Client: My target is a response regulatory domain-containing protein from Candidatus Portnoybacteria.

Target sequence: MIKILFVEDEPNHIEIYRTKLMQEGFDFVAAKTGEEAIPMIKVEKPDLILLDILLPGEKNGIDVLIKLKEDSTTKNIPIIVFTNFDEKEFREQASDLGANDFVLKSNVTPGQMVKKIREALGQKAEK

Starting minibinder sequence: KKVVFTFPEEVSEVFARAFTNMVNEVAEERIKRGEYTEEEAPDLTVNVMRQWADDFGVDFEYEVV

Structure prediction before any mutation:
Amino acid sequence: MIKILFVEDEPNHIEIYRTKLMQEGFDFVAAKTGEEAIPMIKVEKPDLILLDILLPGEKNGIDVLIKLKEDSTTKNIPIIVFTNFDEKEFREQASDLGANDFVLKSNVTPGQMVKKIREALGQKAEK
Amino acid sequence: KKVVFTFPEEVSEVFARAFTNMVNEVAEERIKRGEYTEEEAPDLTVNVMRQWADDFGVDFEYEVV
């Protein structure tokens, strides 16, 4: 079963995406802080990561992205930045660091997000 | 004005609350970006709910209060 890990602290967002992704046949786990996310990713070994930029604690989503791309055990996991935080500097930074996509939560329905997740997973299979 | 959504009994209260809150957030973000006015907020919110509900296969009713 393909496993999606969502780095997100907002309970409503977690619940909606948990429900939709499980309906679509995915396994789902959530990490609620940047600090929690990194060890959880290494244990859970997800097939794709959804990553919000605005996270509580010391590490924001860009900090998490940097760490994941530095580590040979996690750098090849597809990452979609999935956030409502739309600053040009962070979009450019995410792209430069190798995020597979940058998606505003307000621009997609959950079904549209599933299509983007499947697209990113297809790209992983080709590489 | 405000939109109140209700769902059939088979939709859990936890899901209905999370779903409604997220639909409201989407509408609020679009207004904040200048795509819509505050006066348009009720119609936008209903339209977002219709798209999301169709996507999930969930029925709903609404009332503008």
């Amino acid at each position: 079963m393909i496993k999606i890990l969502f780095v997100e602290d907002e309970p409503n967002h977690i619940e909606i995406y948990r429900t939709k992704l499980m309906q679509e046949g995915f396994d789902f786990v959530a990490a609620k802080t940047g600090e929690e996310a990194i060890p959880m990713i290494k244990v859970e070994k997800p097939d794709l990561i959804l990553l919000d930029i605005l996270l509580p604690g010391e590490k924001n989503g860009i900090d998490v992205l940097i760490k994941l791309k530095e580590d040979s055990t996690t750098k090849n996991i597809p990452i979609i930045v999935f956030t409502n935080f739309d600053e040009k500097e962070f979009r450019e930074q995410a792209s430069d660091l190798g995020a597979n996509d940058f998606v505003l939560k307000s621009n997609v329905t959950p079904g549209q997000m599933v299509k983007k997740i499947r697209e990113a997973l297809g790209q992983k299979a080709e590489k | 004005k405000k939109v109140v959504f209700t769902f059939p009994e088979e939709v859990s209260e936890v899901f209905a609350r999370a779903f409604t809150n997220m639909v409201n957030e989407v509408a609020e973000e679009r207004i904040k970006r200048g795509e819509y006015t505050e006066e348009e907020a009720p119609d936008l919110t209903v339209n977002v709910m219709r798209q999301w509900a169709d996507d999930f296969g969930v029925d709903f009713e609404y009332e503008v209060v």

Consultant: All the structures and binding effects discussed here are predicted by computation, not measured in a laboratory.

Client: What does A27V do in the binder's first helix?

Consultant: It is expected to leave affinity about the same. Neither alanine nor the bulkier valine makes steady contact with the target, and the parent sequence stays as it is.

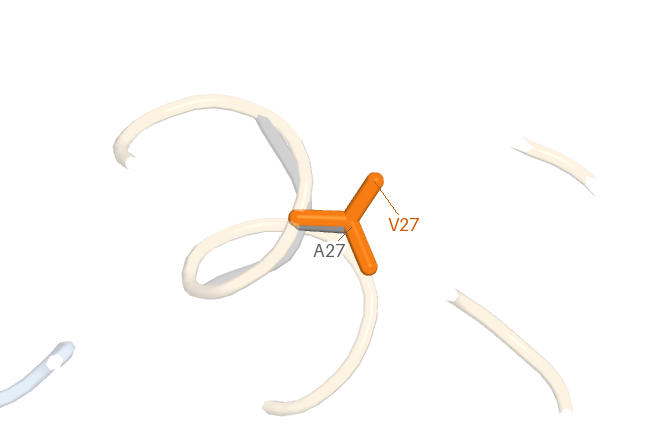
A27V, with no target residue near enough to draw; close-ups show old side chains in gray, new ones in orange and target residues in blue. In every panel, a dashed line is a polar contact in that particular model; some don't hold up in repeat predictions, and the text doesn't count them.

Client: And E29N, further along that helix?

Consultant: The complex is predicted to be about equally stable, so it is not adopted. Glutamate packs against target N84 and S106, while the shorter asparagine keeps only S106. Binder M22 also loses target Y17, but binder E25 no longer sits near the like charge of target E10, which may compensate.

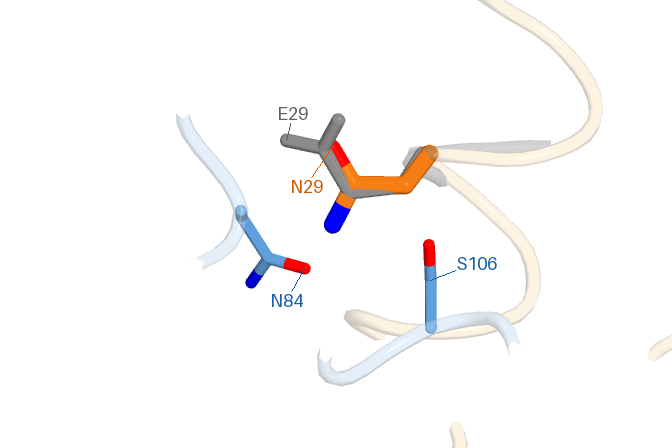
E29N beside target N84 and S106.

Client: What about V26L?

Consultant: That is predicted to destabilize the complex severely, and valine stays. Valine rests against target S106, and leucine reaches K105 as well. The longer side chain may crowd this spot, so an added contact need not mean a better fit.

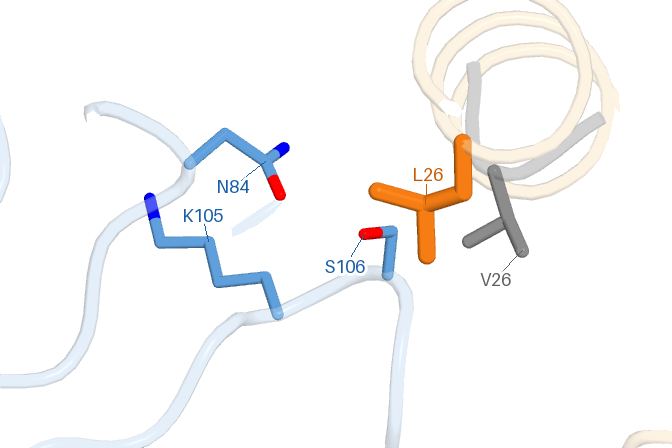
V26L with target N84, K105 and S106.

Client: How does V14I fare?

Consultant: No real change in affinity is expected. Neither side chain touches the target consistently here, so the extra carbon seems to add nothing, and the parent sequence is unchanged.

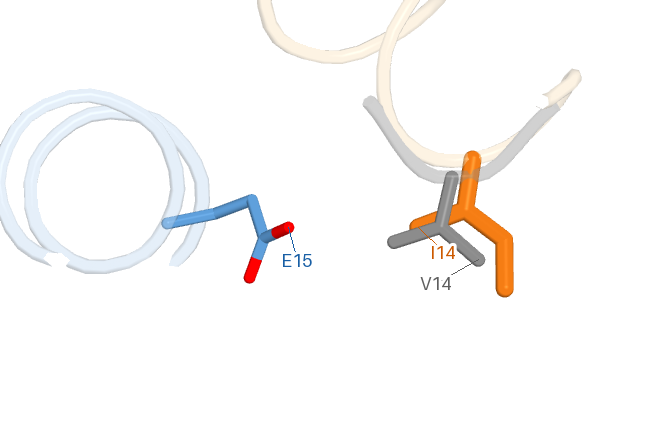
V14I near target E15.

Client: What happens with F19V, also in the first helix?

Consultant: It is predicted to stabilize the complex, and this variant becomes the parent sequence. Both residues pack against target I16, so the contacts alone don't explain the gain. Perhaps a compact hydrophobic side chain lets the helix settle more comfortably than a ring does.

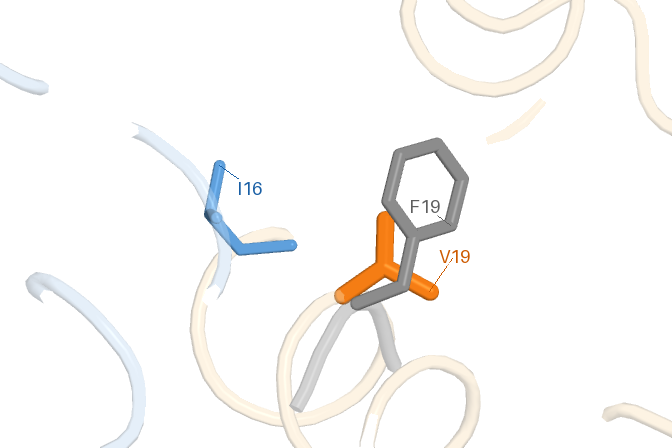
F19V next to target I16.

Client: And V14H on that background?

Consultant: Expect reduced affinity, so valine is retained. In the current parent sequence V14 lies against target E15, as does histidine. Meanwhile binder M22 trades target Y17 for N12, suggesting that the polar ring disturbs packing further along the helix.

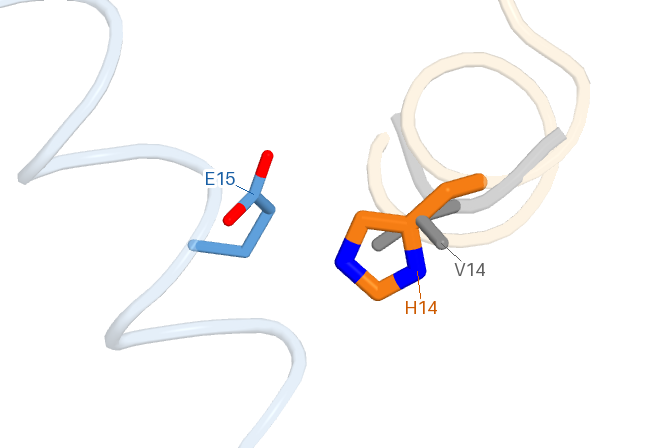
V14H alongside target E15.

Client: What if E29I, R30P and R33K come together?

Consultant: The combination is predicted to destabilize the complex and is set aside. Binder R30 hydrogen-bonds to the backbone of target S106, and R33 to S106 and N107, whereas proline and lysine make no steady contact. Isoleucine only grazes S106, where glutamate packs. The lost bonds could matter, as could proline's tendency to break helices, but I can't separate the effects.

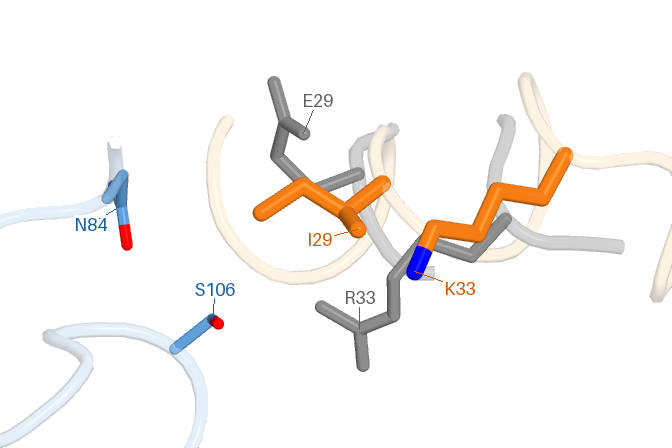
R33K and E29I near target N84 and S106, with the old binder laid onto the new pose.

Client: In the second helix, what does F56L do?

Consultant: It is expected to reduce affinity, and phenylalanine stays. The ring spans target I16, T19, K20 and P110, while leucine holds only K20 and P110. Leucine is hydrophobic too, but it seems too small to cover this patch.

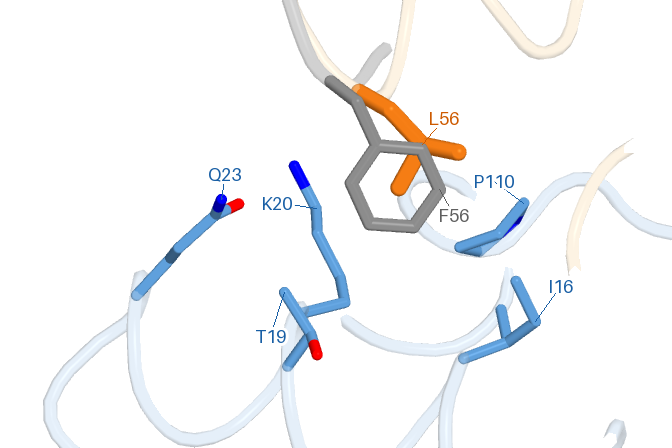
F56L among target I16, T19, K20, Q23 and P110.

Client: How about E9D, V19I and I31V together?

Consultant: These are predicted to stabilize the complex, and all carry forward into the parent sequence. Binder position 9, in a loop, and position 31, in the first helix, have no steady target contact before or after. Isoleucine at 19 packs on target I16 as valine does. It might fill that space better, but no variant isolates its contribution.

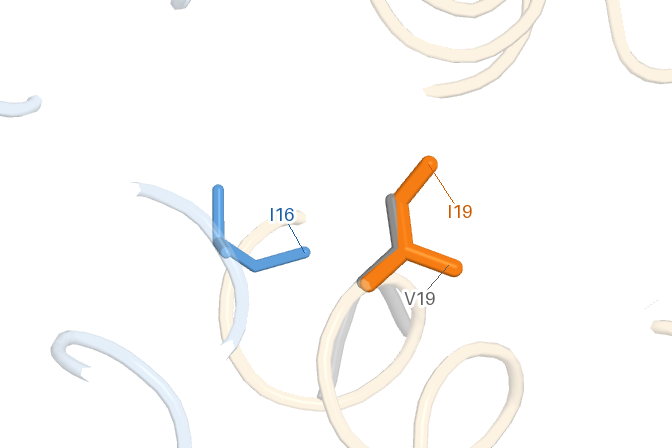
V19I against target I16.

Client: What is the effect of F15S, R33Y and F56E?

Consultant: A large reduction in affinity is expected, and the variant is dropped. No reliable binding pose emerges, so I can describe only what is replaced. Binder F15 covers target I16 and T19, F56 covers those plus K20 and P110, and R33 bonds to S106 and N107. Putting polar groups in place of both rings plausibly strips much of the hydrophobic interface.

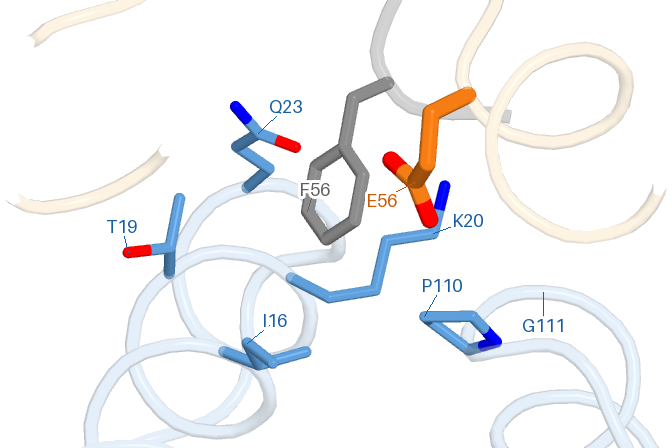
F56E with target I16, T19, K20, Q23, P110 and G111.

Client: And F15H with N21Q and E29Q?

Consultant: This variant is predicted to destabilize the complex, leaving the parent sequence in place. Histidine at 15 keeps target T19 but loses I16, and binder M22 loses target Y17. Glutamine at 21 retains asparagine's packing and hydrogen bond with target N12 and adds a bond to target E10. Glutamine at 29 touches target N84 and S106, as glutamate does. The lost hydrophobic packing may outweigh the new bond, though no single substitution can be blamed.

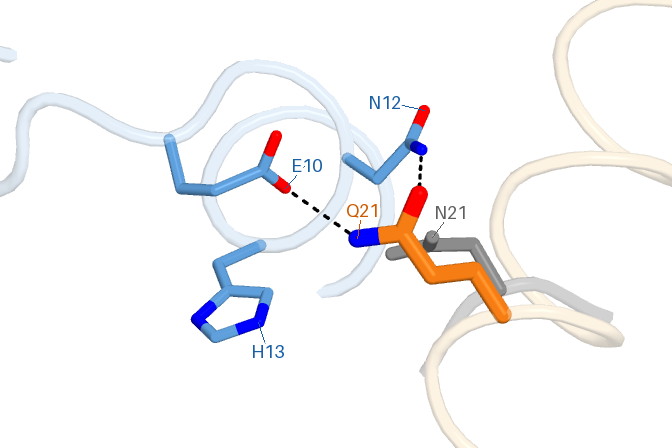
N21Q with target E10, N12 and H13.

Client: What about E10D, E13P and N47D in the binder?

Consultant: Predicted stability hardly moves, so none is kept. These positions, in a loop, the first helix and the second helix respectively, make no steady target contact in either form. Binder N21 loses its hydrogen bond to target N12, apparently at little cost.

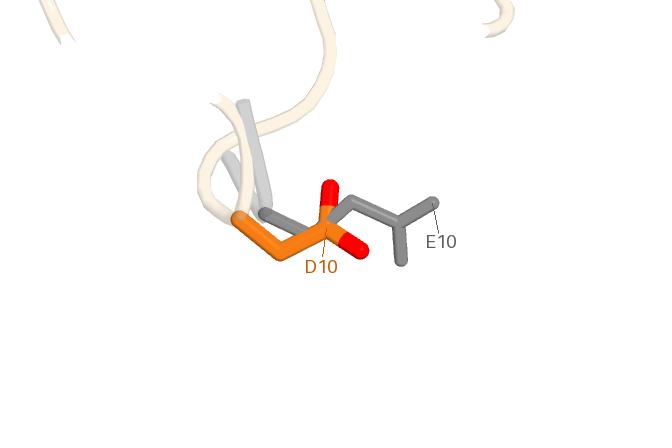
E10D in the binder, with no target residue close enough to draw.

Client: What does M22F do, midway along the first helix?

Consultant: It is expected to enhance affinity and joins the parent sequence. Methionine packs against target H13, I16 and Y17; phenylalanine keeps these and reaches K105 too. A broad, rigid ring probably fills the space among the target's rings and aliphatic groups better than a flexible chain. The gain comes even though binder N21 loses its hydrogen bond to target N12.

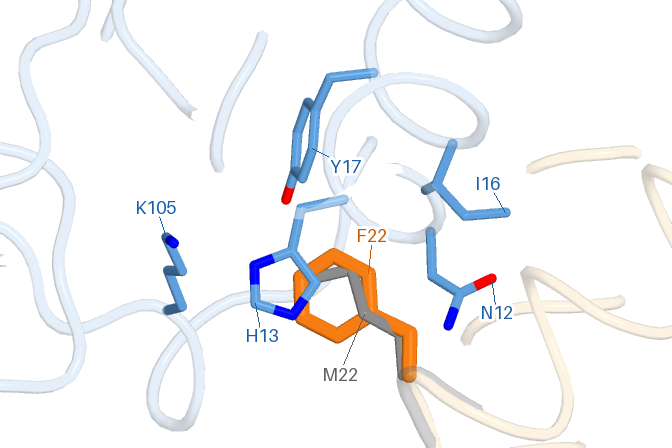
M22F amid target N12, H13, I16, Y17 and K105.

Client: And E29V?

Consultant: Affinity is expected to stay roughly level, so glutamate remains. In this parent sequence it packs on target S106, and valine touches N84 as well. Together with the asparagine result, that suggests the negative charge here is dispensable.

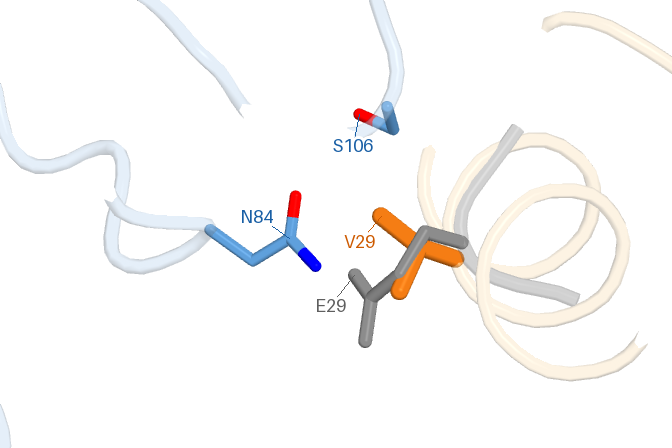
E29V close to target N84 and S106.

Client: How does E25D compare?

Consultant: It is predicted neither to stabilize nor to destabilize the complex appreciably, and is not taken forward. Both acids hydrogen-bond to target H13. Aspartate also lies near the like charge of target E10, but keeping the histidine bond may be what counts.

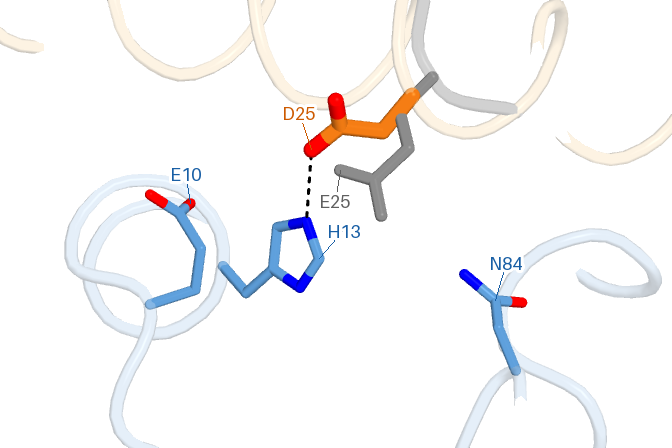
E25D with target E10, H13 and N84.

Client: What happens with V14N, E25H and D55L?

Consultant: They are predicted to destabilize the complex greatly and are discarded. The variant has no dependable pose, so its contacts are unknown. In the parent sequence, V14 packs on target E15 and E25 bonds to target H13. Binder D55, in the second helix, hydrogen-bonds to target T109 and the backbone of G111, and has a backbone hydrogen bond with K20. Leucine's side chain cannot hydrogen-bond, which is one possible cause.

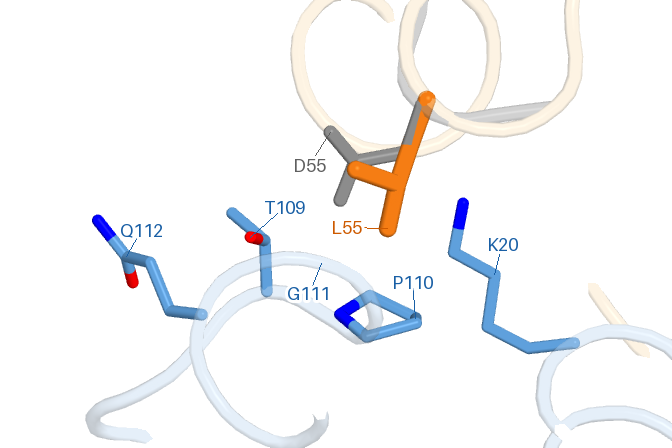
D55L by target K20, T109, P110, G111 and Q112, with the variant laid onto the earlier design's pose.

Client: And D55S alone?

Consultant: It is expected to reduce affinity sharply, so aspartate stays. Serine keeps the backbone bond with target K20 and packs on P110, but the bonds to T109 and G111 disappear. These target residues lie where a helix begins, and exposed backbone NH groups at such sites welcome a carboxylate. Serine is probably too short, and lacks the charge, to stand in.

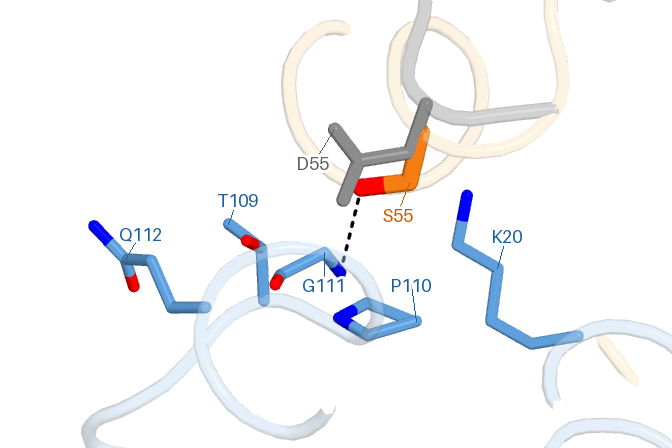
D55S with target K20, T109, P110, G111 and Q112.

Client: What about A18M, R30E and F56W?

Consultant: Strong destabilization of the complex is predicted, and they are not kept. The binder adopts a different pose. Alanine at 18 sits against target N12, E15 and I16, whereas methionine meets H13, Y17 and K105. Tryptophan at 56 leaves phenylalanine's patch of I16, T19, K20 and P110 for N12. Position 30 goes from brushing target S106 to no steady contact. The larger side chains may not fit the original arrangement, though their separate roles are unresolved.

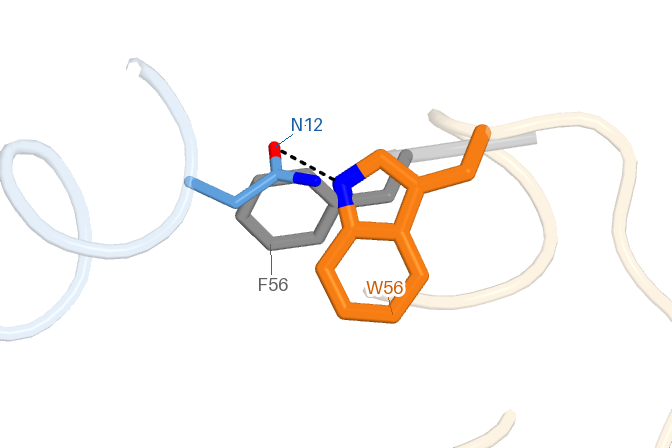
F56W near target N12, with the old binder laid onto the new pose.

Client: And E25R, E29M and F56L together?

Consultant: Affinity is expected to fall steeply, so the parent sequence stands. No trustworthy pose is found. The substitutions replace the acid bonded to target H13, the glutamate resting on S106 and the ring covering I16, T19, K20 and P110. F56L alone is already unfavorable in an earlier parent sequence, and reversing the charge at 25 may add to that.

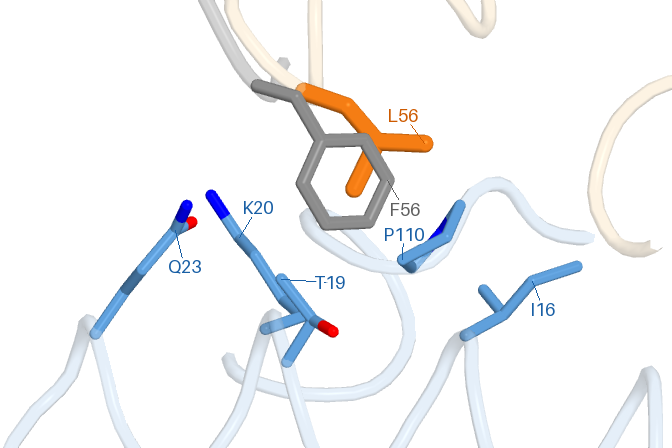
F56L with target I16, T19, K20, Q23 and P110.

Client: Which design comes out best overall?

Consultant: The one carrying E9D, F19I (by way of valine), M22F and I31V. It is predicted to form a far more stable complex than the starting design, with a confidently modelled interface.

Final sequence: KKVVFTFPDEVSEVFARAITNFVNEVAEERVKRGEYTEEEAPDLTVNVMRQWADDFGVDFEYEVV

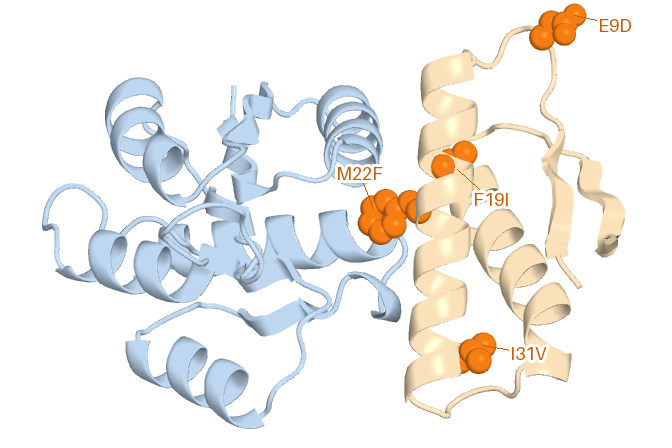
The whole final complex, with the target in pale blue, the binder in pale orange and side chains that differ from the start as orange spheres.

Client: So what does this target want from a binder?

Consultant: The predictions favor hydrophobic cover around target I16. That means phenylalanine at binder positions 22 and 56 and a compact branched residue, valine or isoleucine, at 19. Binder W52 also packs against target I16, T109 and P110, though it is never varied. F15 and the small A18 look worth keeping, on evidence from combined substitutions only.

Among polar contacts, the clearest preference is for aspartate at binder position 55, bonding to target T109 and the G111 backbone. Either acid at 25 serves target H13, and arginine at 33 probably helps by bonding to S106 and N107. Position 29 tolerates asparagine or valine, and substitutions away from the interface mostly appear to matter little.

The predictions argue against leucine in place of V26, histidine at 14, a smaller side chain at 56, and giving up the carboxylate at 55. Added bulk is favored at 22, where the target seems to have room for it, but an extra contact alone is no sign of higher predicted affinity.